Designing a nanobody against maleate isomerase

The target is maleate isomerase: MILPGPRVLATITPSGNTVVEAVTQAMLRAQPDVLPIFSRIAVHGAVDRFPDRYDLDGMLGAAELLSHAKPDVIVWNGSKGGIIGLDHDRDLVARITAATGVPATTSALVLEARLKARGPTRLGLITPYADAYQARLLDAFAGRGWVVSAESHLGLTDNLSYAAMPLERLRAQCEAVAPHCDVLLGWCTNCPVAALGPEVAGRPLWDATALGVEGGLALIPPPSAAG

The starting nanobody, numbered sequentially rather than by an antibody scheme, is: QVQLVESGGGSAQPGGSLRLSCAVSGSTDYILWVGWFRQAPGKQRELVARIAYFVDYKNYADSVKGRFTISRDNGWNTVYLQSNSLKPEDSAVYYCNVRMIDGGSYRITDYWGQGTQVTVSS

Computed backbone of the complex, before any changes:
Amino acid sequence: MILPGPRVLATITPSGNTVVEAVTQAMLRAQPDVLPIFSRIAVHGAVDRFPDRYDLDGMLGAAELLSHAKPDVIVWNGSKGGIIGLDHDRDLVARITAATGVPATTSALVLEARLKARGPTRLGLITPYADAYQARLLDAFAGRGWVVSAESHLGLTDNLSYAAMPLERLRAQCEAVAPHCDVLLGWCTNCPVAALGPEVAGRPLWDATALGVEGGLALIPPPSAAG
Amino acid sequence: QVQLVESGGGSAQPGGSLRLSCAVSGSTDYILWVGWFRQAPGKQRELVARIAYFVDYKNYADSVKGRFTISRDNGWNTVYLQSNSLKPEDSAVYYCNVRMIDGGSYRITDYWGQGTQVTVSS
């Protein structure tokens, strides 16, 4: 048995999440030099509210606990940045780095970076959300200049129901949306869209949880150069 | 999947400059890093500089800090290494490297170019 390490990818996730840890561990099977560690922020109740800010004290508390393990990176792997706004994500990562000395990112900042790097992109948005939350998310994306050319949402309101969604239902959402977009985007870290793979129906599939893991991996320093 | 073509190598005088380019073609959706490595005769290949795809994080070997700058265009179609204040010990074959996640399995794969020679006269 070979244990992972010595690199450390630290992740903050909502306390009700059952997907981020599983997806992270699955993606890191191909990365034996990276050990995942996790901390959680308190999320109460089963009904998503329309968030307008982060719980900075909770986030910094979680980052503090993770910092005791001297990780190479700290990632907020949560999808609420899609609604809250990226200035809040930038402020969060700056505060984490100031408090811990560890570089940080979020799933939302990674999405922004990928869209900037790719250029004009028609997103096909896949979520489990109910109508009201989906509408707010679409408005937030539009306000950032991000084009959502097609979307599918499932009308769910409970985090555990998102996590329990059969993969065939998620694949069907992607298949319905794929003809009308350049890139499929799953935007709920409590929903296991990443399990469908990095491509569905001839389109790249980006997923909030996978983006967070990819962003964390990108920030881990390279091994020391051989002399 | 991804093809890499280096250019910009050649001869320079000590204290001179060269700008290396790496043209990246194919799917770039899952790139983690692009980097430059070099290998002098009889030596091991060493990291020179890298830039992370999703964030503006850059890392340099101690031997080139302050002299070399890695950059990229907005589309990540080209990655550059601006090599200033060149020294004879910078003489080597320079290789472009792309590290990415394989779309089918989430495996991390490295792609390498064929290399471009940099020669700094003594």
């Amino acid at each position: 048995m070979i244990l992972p390490g010595p690199r450390v990818l630290a992740t903050i996730t909502p306390s009700g999440n059952t997907v981020v840890e599983a997806v992270t561990q699955a993606m890191l099977r191909a990365q034996p030099d990276v050990l995942p560690i996790f901390s959680r922020i308190a999320v109460h109740g089963a009904v998503d509210r329309f968030p307008d800010r982060y719980d900075l004290d909770g986030m910094l508390g979680a980052a503090e606990l993770l910092s005791h393990a001297k990780p190479d990176v700290i990632v907020w792997n949560g999808s609420k940045g899609g609604i809250i706004g990226l200035d809040h994500d930038r402020d969060l990562v700056a505060r984490i780095t100031a408090a811990t000395g560890v570089p940080a990112t979020t799933s939302a900042l990674v999405l922004e970076a990928r869209l900037k790097a790719r250029g004009p992109t028609r997103l096909g948005l896949i979520t489990p959300y109910a109508d009201a939350y989906q509408a707010r998310l679409l408005d937030a994306f539009a306000g950032r200049g991000w084009v959502v050319s097609a979307e599918s949402h499932l009308g769910l309101t409970d985090n555990l129901s998102y996590a329990a969604m059969p993969l065939e239902r998620l694949r069907a959402q992607c298949e319905a949306v794929a003809p009308h977009c350049d890139v499929l985007l799953g935007w709920c870290t409590n929903c296991p869209v990443a399990a469908l793979g990095p491509e569905v129906a001839g389109r790249p599939l980006w997923d909030a949880t996978a983006l967070g893991v990819e962003g964390g991996l990108a920030l881990i320093p390279p091994p020391s150069a051989a002399g | 999947q991804v093809q890499l073509v280096e250019s910009g190598g050649g001869s320079a005088q000590p204290g001179g400059s060269l700008r290396l380019s790496c043209a990246v073609s194919g799917s770039t959706d899952y790139i983690l890093w692009v980097g430059w490595f070099r290998q002098a005769p009889g030596k091991q290949r060493e990291l020179v500089a890298r830039i992370a795809y999703f964030v503006d994080y850059k890392n340099y070997a101690d031997s080139v800090k302050g002299r070399f700058t890695i950059s990229r265009d907005n589309g990540w179609n080209t990655v550059y290494l601006q090599s200033n204040s060149l020294k004879p010990e910078d003489s080597a074959v320079y290789y472009c490297n792309v590290r990415m996640i394989d779309g089918g399995s989430y495996r991390i794969t490295d792609y390498w170019g064929q290399g471009t020679q940099v020669t700094v006269s003594s």

All structures and changes in binding described here are computed, not measured.

What does L32I, in the binder's CDR1 loop, do to the starting design? Predicted binding is weaker. The swap keeps the side chain's size and moves its branch closer to the backbone. Neither version settles into a reliable position on the target, so contacts cannot explain the difference. The starting design remains the current lead.

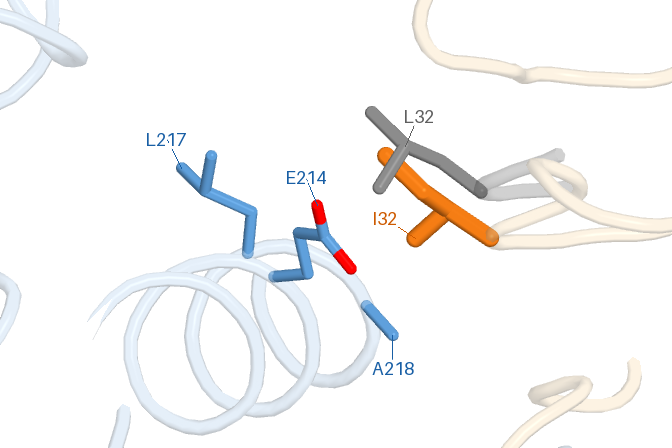
L32I, with the old side chain in gray, the new one in orange, and target residues Glu214, Leu217 and Ala218 in blue. These views use one predicted model apiece and draw its polar contacts as dashes; a bond that most other predictions lack is treated as absent in the text.

How does D29N, in the same loop, fare? The modelled interaction gets weaker, and the binder keeps Asp29. Asparagine has nearly the shape of aspartate but lacks its negative charge. The charge may therefore matter, although neither design is placed well enough to identify a partner for it.

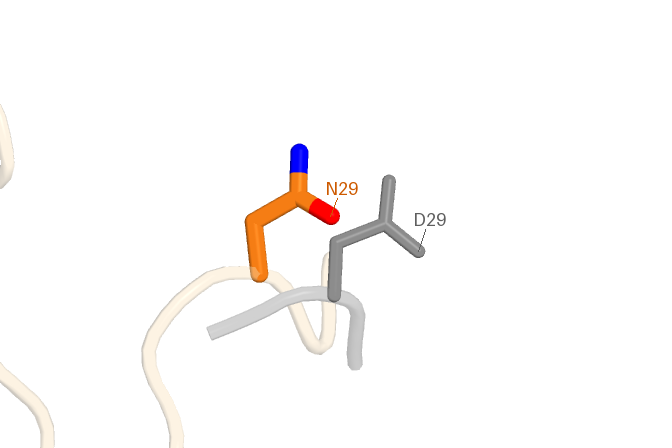
D29N, with the old binder laid onto the new pose and no target residue near enough to draw.

What happens when L32R puts a positive charge into CDR1? This candidate is predicted to bind more weakly and is set aside. A compact hydrophobic side chain becomes a long, charged one, but the binder's placement is too uncertain, before and after, to reveal a cause.

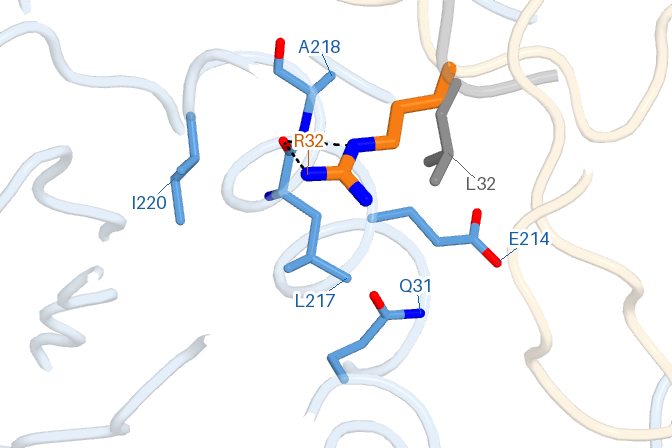
L32R with target residues Gln31, Glu214, Leu217, Ala218 and Ile220.

What about Y30V and L32M together? The pair weakens predicted binding, so the starting design stays. CDR1 gives up an aromatic ring and trades leucine for the more flexible methionine. There are no dependable contacts to compare, and the effects of the two swaps cannot be separated.

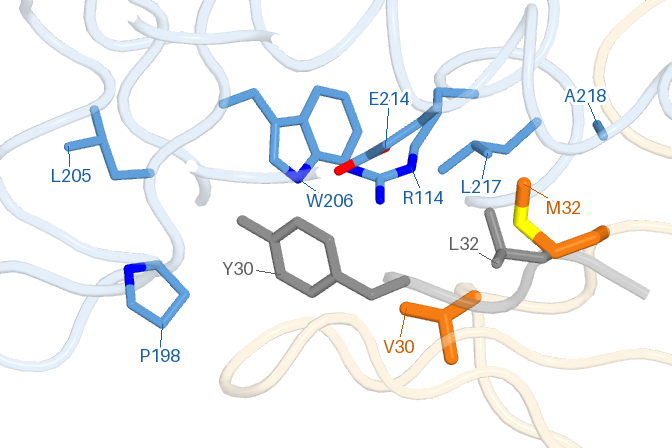
Y30V and L32M with target residues including Arg114, Trp206, Glu214 and Leu217.

Does I101L, in CDR3, change anything? The modelled interaction gets much stronger, and this candidate becomes the current lead. The binder now takes a well-defined position, with its Leu101 against Glu214 and Leu217 of a target helix. Leucine and isoleucine have the same atoms, so the likely reason is shape: branching farther from the backbone may let the side chain lie more snugly on the helix.

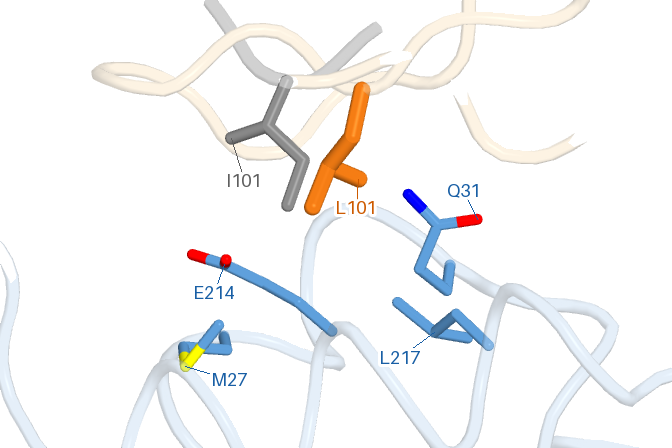
I101L with target residues Met27, Gln31, Glu214 and Leu217.

What comes of combining R50Q and F54I in CDR2? Predicted binding is stronger, and both swaps join the current lead. The binder's Arg50 rests against target Pro222, which Gln50 only grazes. Binder Phe54 lies on target Ala113 and Arg114, whereas Ile54 fits among Val110, Glu214, Gly215 and Ala218, spanning two target helices.

Elsewhere, binder Trp33 gains contact with target Ala218 and a hydrogen bond to its backbone, and binder Val55 reaches target Gly215, while binder Leu32 loses its packing against target Leu217. The smaller isoleucine may let the loops seat more closely, but neither swap can be credited alone.

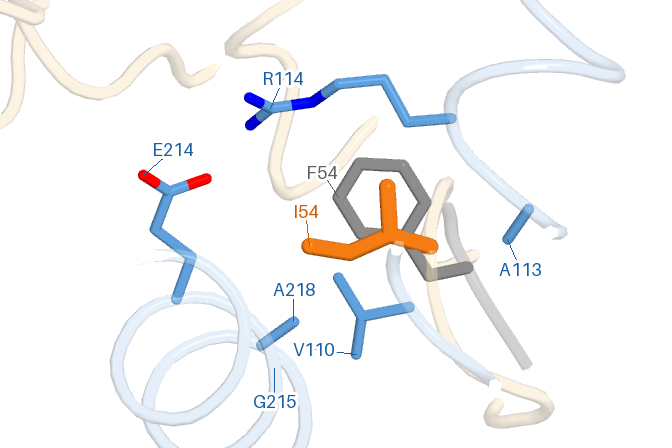
F54I with target residues Val110, Ala113, Arg114, Glu214, Gly215 and Ala218.

How does the binder respond to R107T in CDR3? Its predicted binding is much weaker, so Arg107 stays. The arginine only brushes target Ala30 and Gln31, and threonine actually sits more firmly against Ala30. However, binder Asp29 loses target Trp206, and binder Val55 loses target Thr105 and Gly215. A closer fit in one loop seems to come at the expense of the other two.

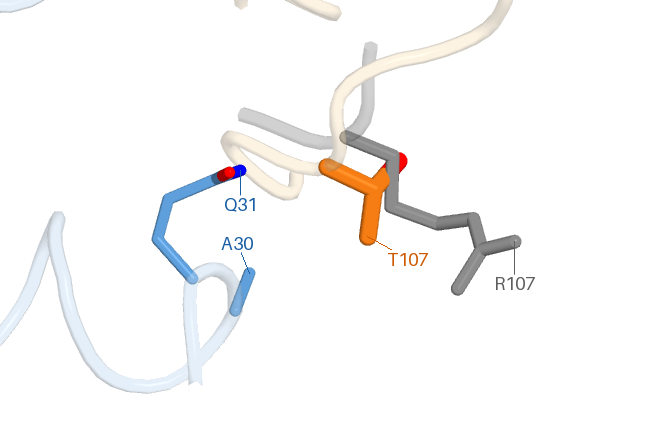
R107T with target residues Ala30 and Gln31.

What is the effect of Y30E in CDR1? The modelled interaction gets much weaker, and the current lead is unchanged. Binder Tyr30 lies against target Arg114 and Glu214, but with glutamate there the binder has no reliable placement. Although a carboxylate could pair with Arg114, it could also be repelled by Glu214. Losing the broad ring is a plausible cost, consistent with the earlier candidate containing Y30V.

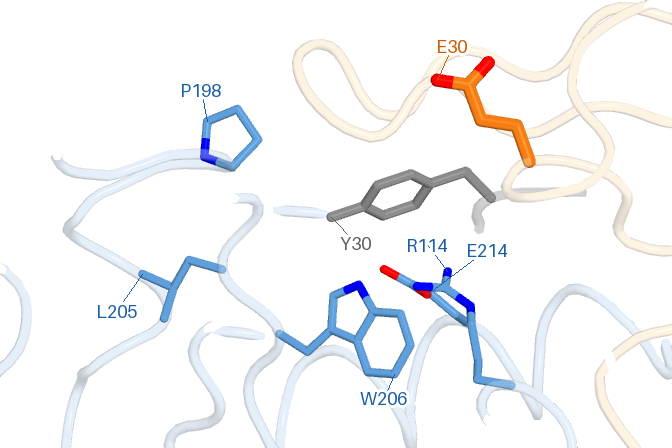
Y30E with target residues Arg114, Pro198, Leu205, Trp206 and Glu214.

What follows from V55T, which replaces a methyl group with a hydroxyl in CDR2? Predicted binding weakens sharply, and the swap is dropped. Binder Val55 nestles among target Thr105, Gly215, Ala218 and Leu219, while the threonine version finds no convincing position. The two side chains are similar in shape, which points to the cost of burying a polar group in a largely nonpolar patch.

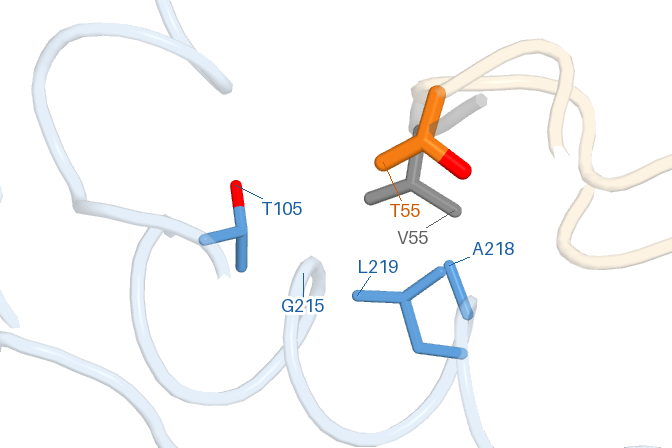
V55T with target residues Thr105, Gly215, Ala218 and Leu219.

How does Y53L, also in CDR2, compare with the current lead? It gives a weaker modelled interaction and is not kept. Binder Tyr53 leans on target Ala117, which the shorter leucine scarcely reaches. Binder Asp29 also loses target Trp206, and binder Val55 loses target Thr105 and Ala218. The ring may act as a prop that holds the neighboring contacts in place.

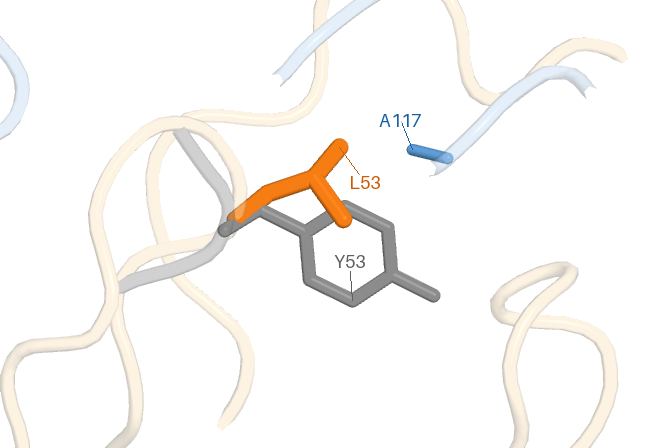
Y53L with target residue Ala117.

What does I54W do in that loop? Predicted binding becomes far weaker, so the binder retains Ile54. Its contacts with target Val110, Glu214, Gly215 and Ala218 give way to an uncertain placement. Tryptophan is probably too bulky for the space between the helices, a reading that also fits phenylalanine lying elsewhere on the surface.

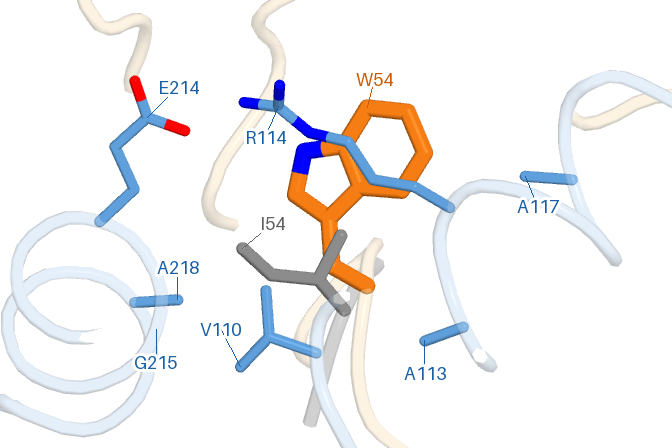
I54W with target residues including Val110, Arg114, Glu214, Gly215 and Ala218.

What happens when G104A adds a methyl group to CDR3? The modelled interaction gets stronger, and the swap is carried into the current lead. Binder Gly104 only skims Pro198 in a target loop, whereas Ala104 sits against it. The methyl probably supplies a small hydrophobic contact with the proline ring, and alanine may also make the binder's loop less flexible.

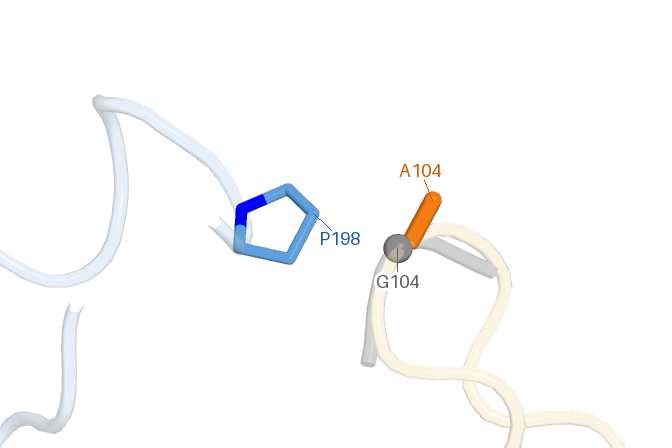
G104A with target residue Pro198.

How do Y57A in CDR2 and G103N in CDR3 work together? Predicted binding is weaker, and neither is adopted. Binder Tyr57 covers target Leu219 and Pro221, while alanine keeps only a faint contact with Leu219. Binder Asn103 presses on target Pro198, which Gly103 hardly meets, but binder Ala104 loses that same proline and binder Trp33 loses target Leu217. The missing ring, competition for Pro198 or both could be responsible.

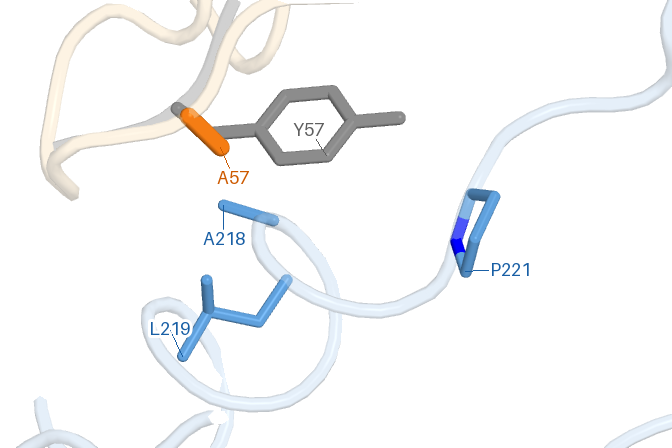
Y57A with target residues Ala218, Leu219 and Pro221.

What results from pairing L32N in CDR1 with L101P in CDR3? The modelled interaction is far weaker, and the current lead stands. Binder Leu32 lightly touches target Glu214, Leu217 and Ala218, and Asn32 settles onto Ala218. Binder Pro101, however, holds no stable contact in place of leucine's with target Glu214 and Leu217.

The whole binder shifts. Its Trp33 gains a hydrogen bond to the backbone of target Ile220, and its Tyr57 meets target Thr97 and Pro103. Meanwhile, its Asp29 loses a backbone hydrogen bond to target Arg114, a salt bridge with Arg118 and contact with Trp206. Proline, which constrains the backbone, is a reasonable suspect at such a shape-sensitive position, but single swaps of binder Leu32 also weaken predicted binding, so both may contribute.

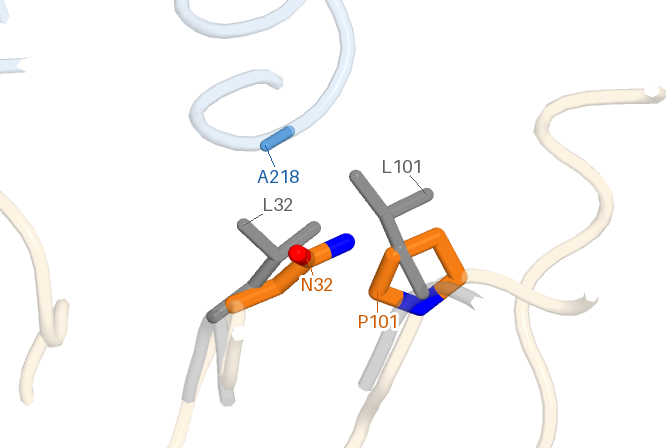
L32N and L101P with target residue Ala218, the old binder laid onto the new pose.

What does Y53R bring to CDR2? Predicted binding is much weaker, and Tyr53 is kept. In the current lead this tyrosine only grazes target Ala113 and Ala117, yet with arginine the binder cannot be placed reliably. Such light contacts do not explain so large a loss. Repulsion from the nearby target Arg114 and Arg118 may add to the cost of removing the ring that Y53L suggests.

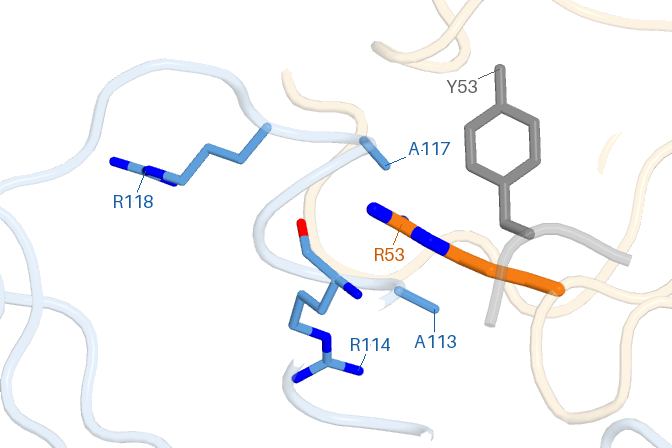
Y53R laid onto the earlier design's pose, with target residues Ala113, Arg114, Ala117 and Arg118.

The best design overall carries R50Q, F54I, I101L and G104A, and its predicted binding is much stronger than that of the starting nanobody. Its sequence is: QVQLVESGGGSAQPGGSLRLSCAVSGSTDYILWVGWFRQAPGKQRELVAQIAYIVDYKNYADSVKGRFTISRDNGWNTVYLQSNSLKPEDSAVYYCNVRMLDGASYRITDYWGQGTQVTVSS

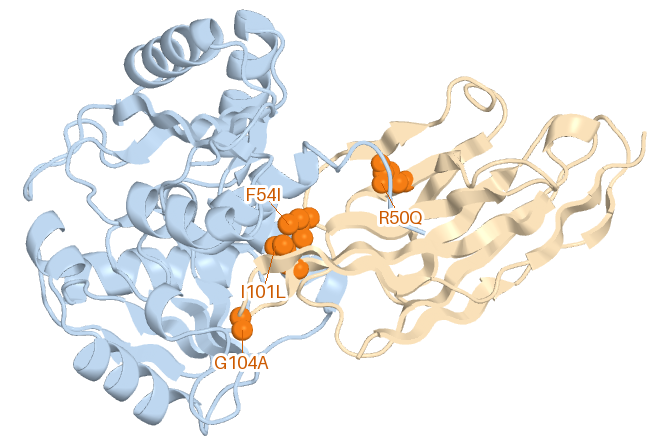
The final complex, with the target in pale blue, the binder in pale orange and the side chains that differ from the start as orange spheres.

For this target, the predictions favor closely fitted nonpolar side chains around its helix from Glu214 to Leu219. On the binder, that means leucine at 101, a moderately sized aliphatic residue such as isoleucine at 54, and valine at 55. Binder Trp33 covers the same helix and hydrogen bonds to the backbone of target Ala218, while a small alanine at binder position 104 suits target Pro198.

Around this center, the predictions favor keeping the binder's aromatic rings at 30, 53 and 57, its Leu32 and Arg107, and the negative charge of its Asp29 opposite target Arg118. In the final model, binder Gln50, Arg99, Phe37 and Trp112 also line the target's tail between Pro221 and Ala226, and binder Tyr106 and Ile108 meet the patch at target Met27 and Gln31, though none of these is tested alone. The predictions argue against a polar group at binder position 55, great bulk at 54, a negative charge at 30, a positive charge at 53, and swaps that gain a local contact while loosening the other loops.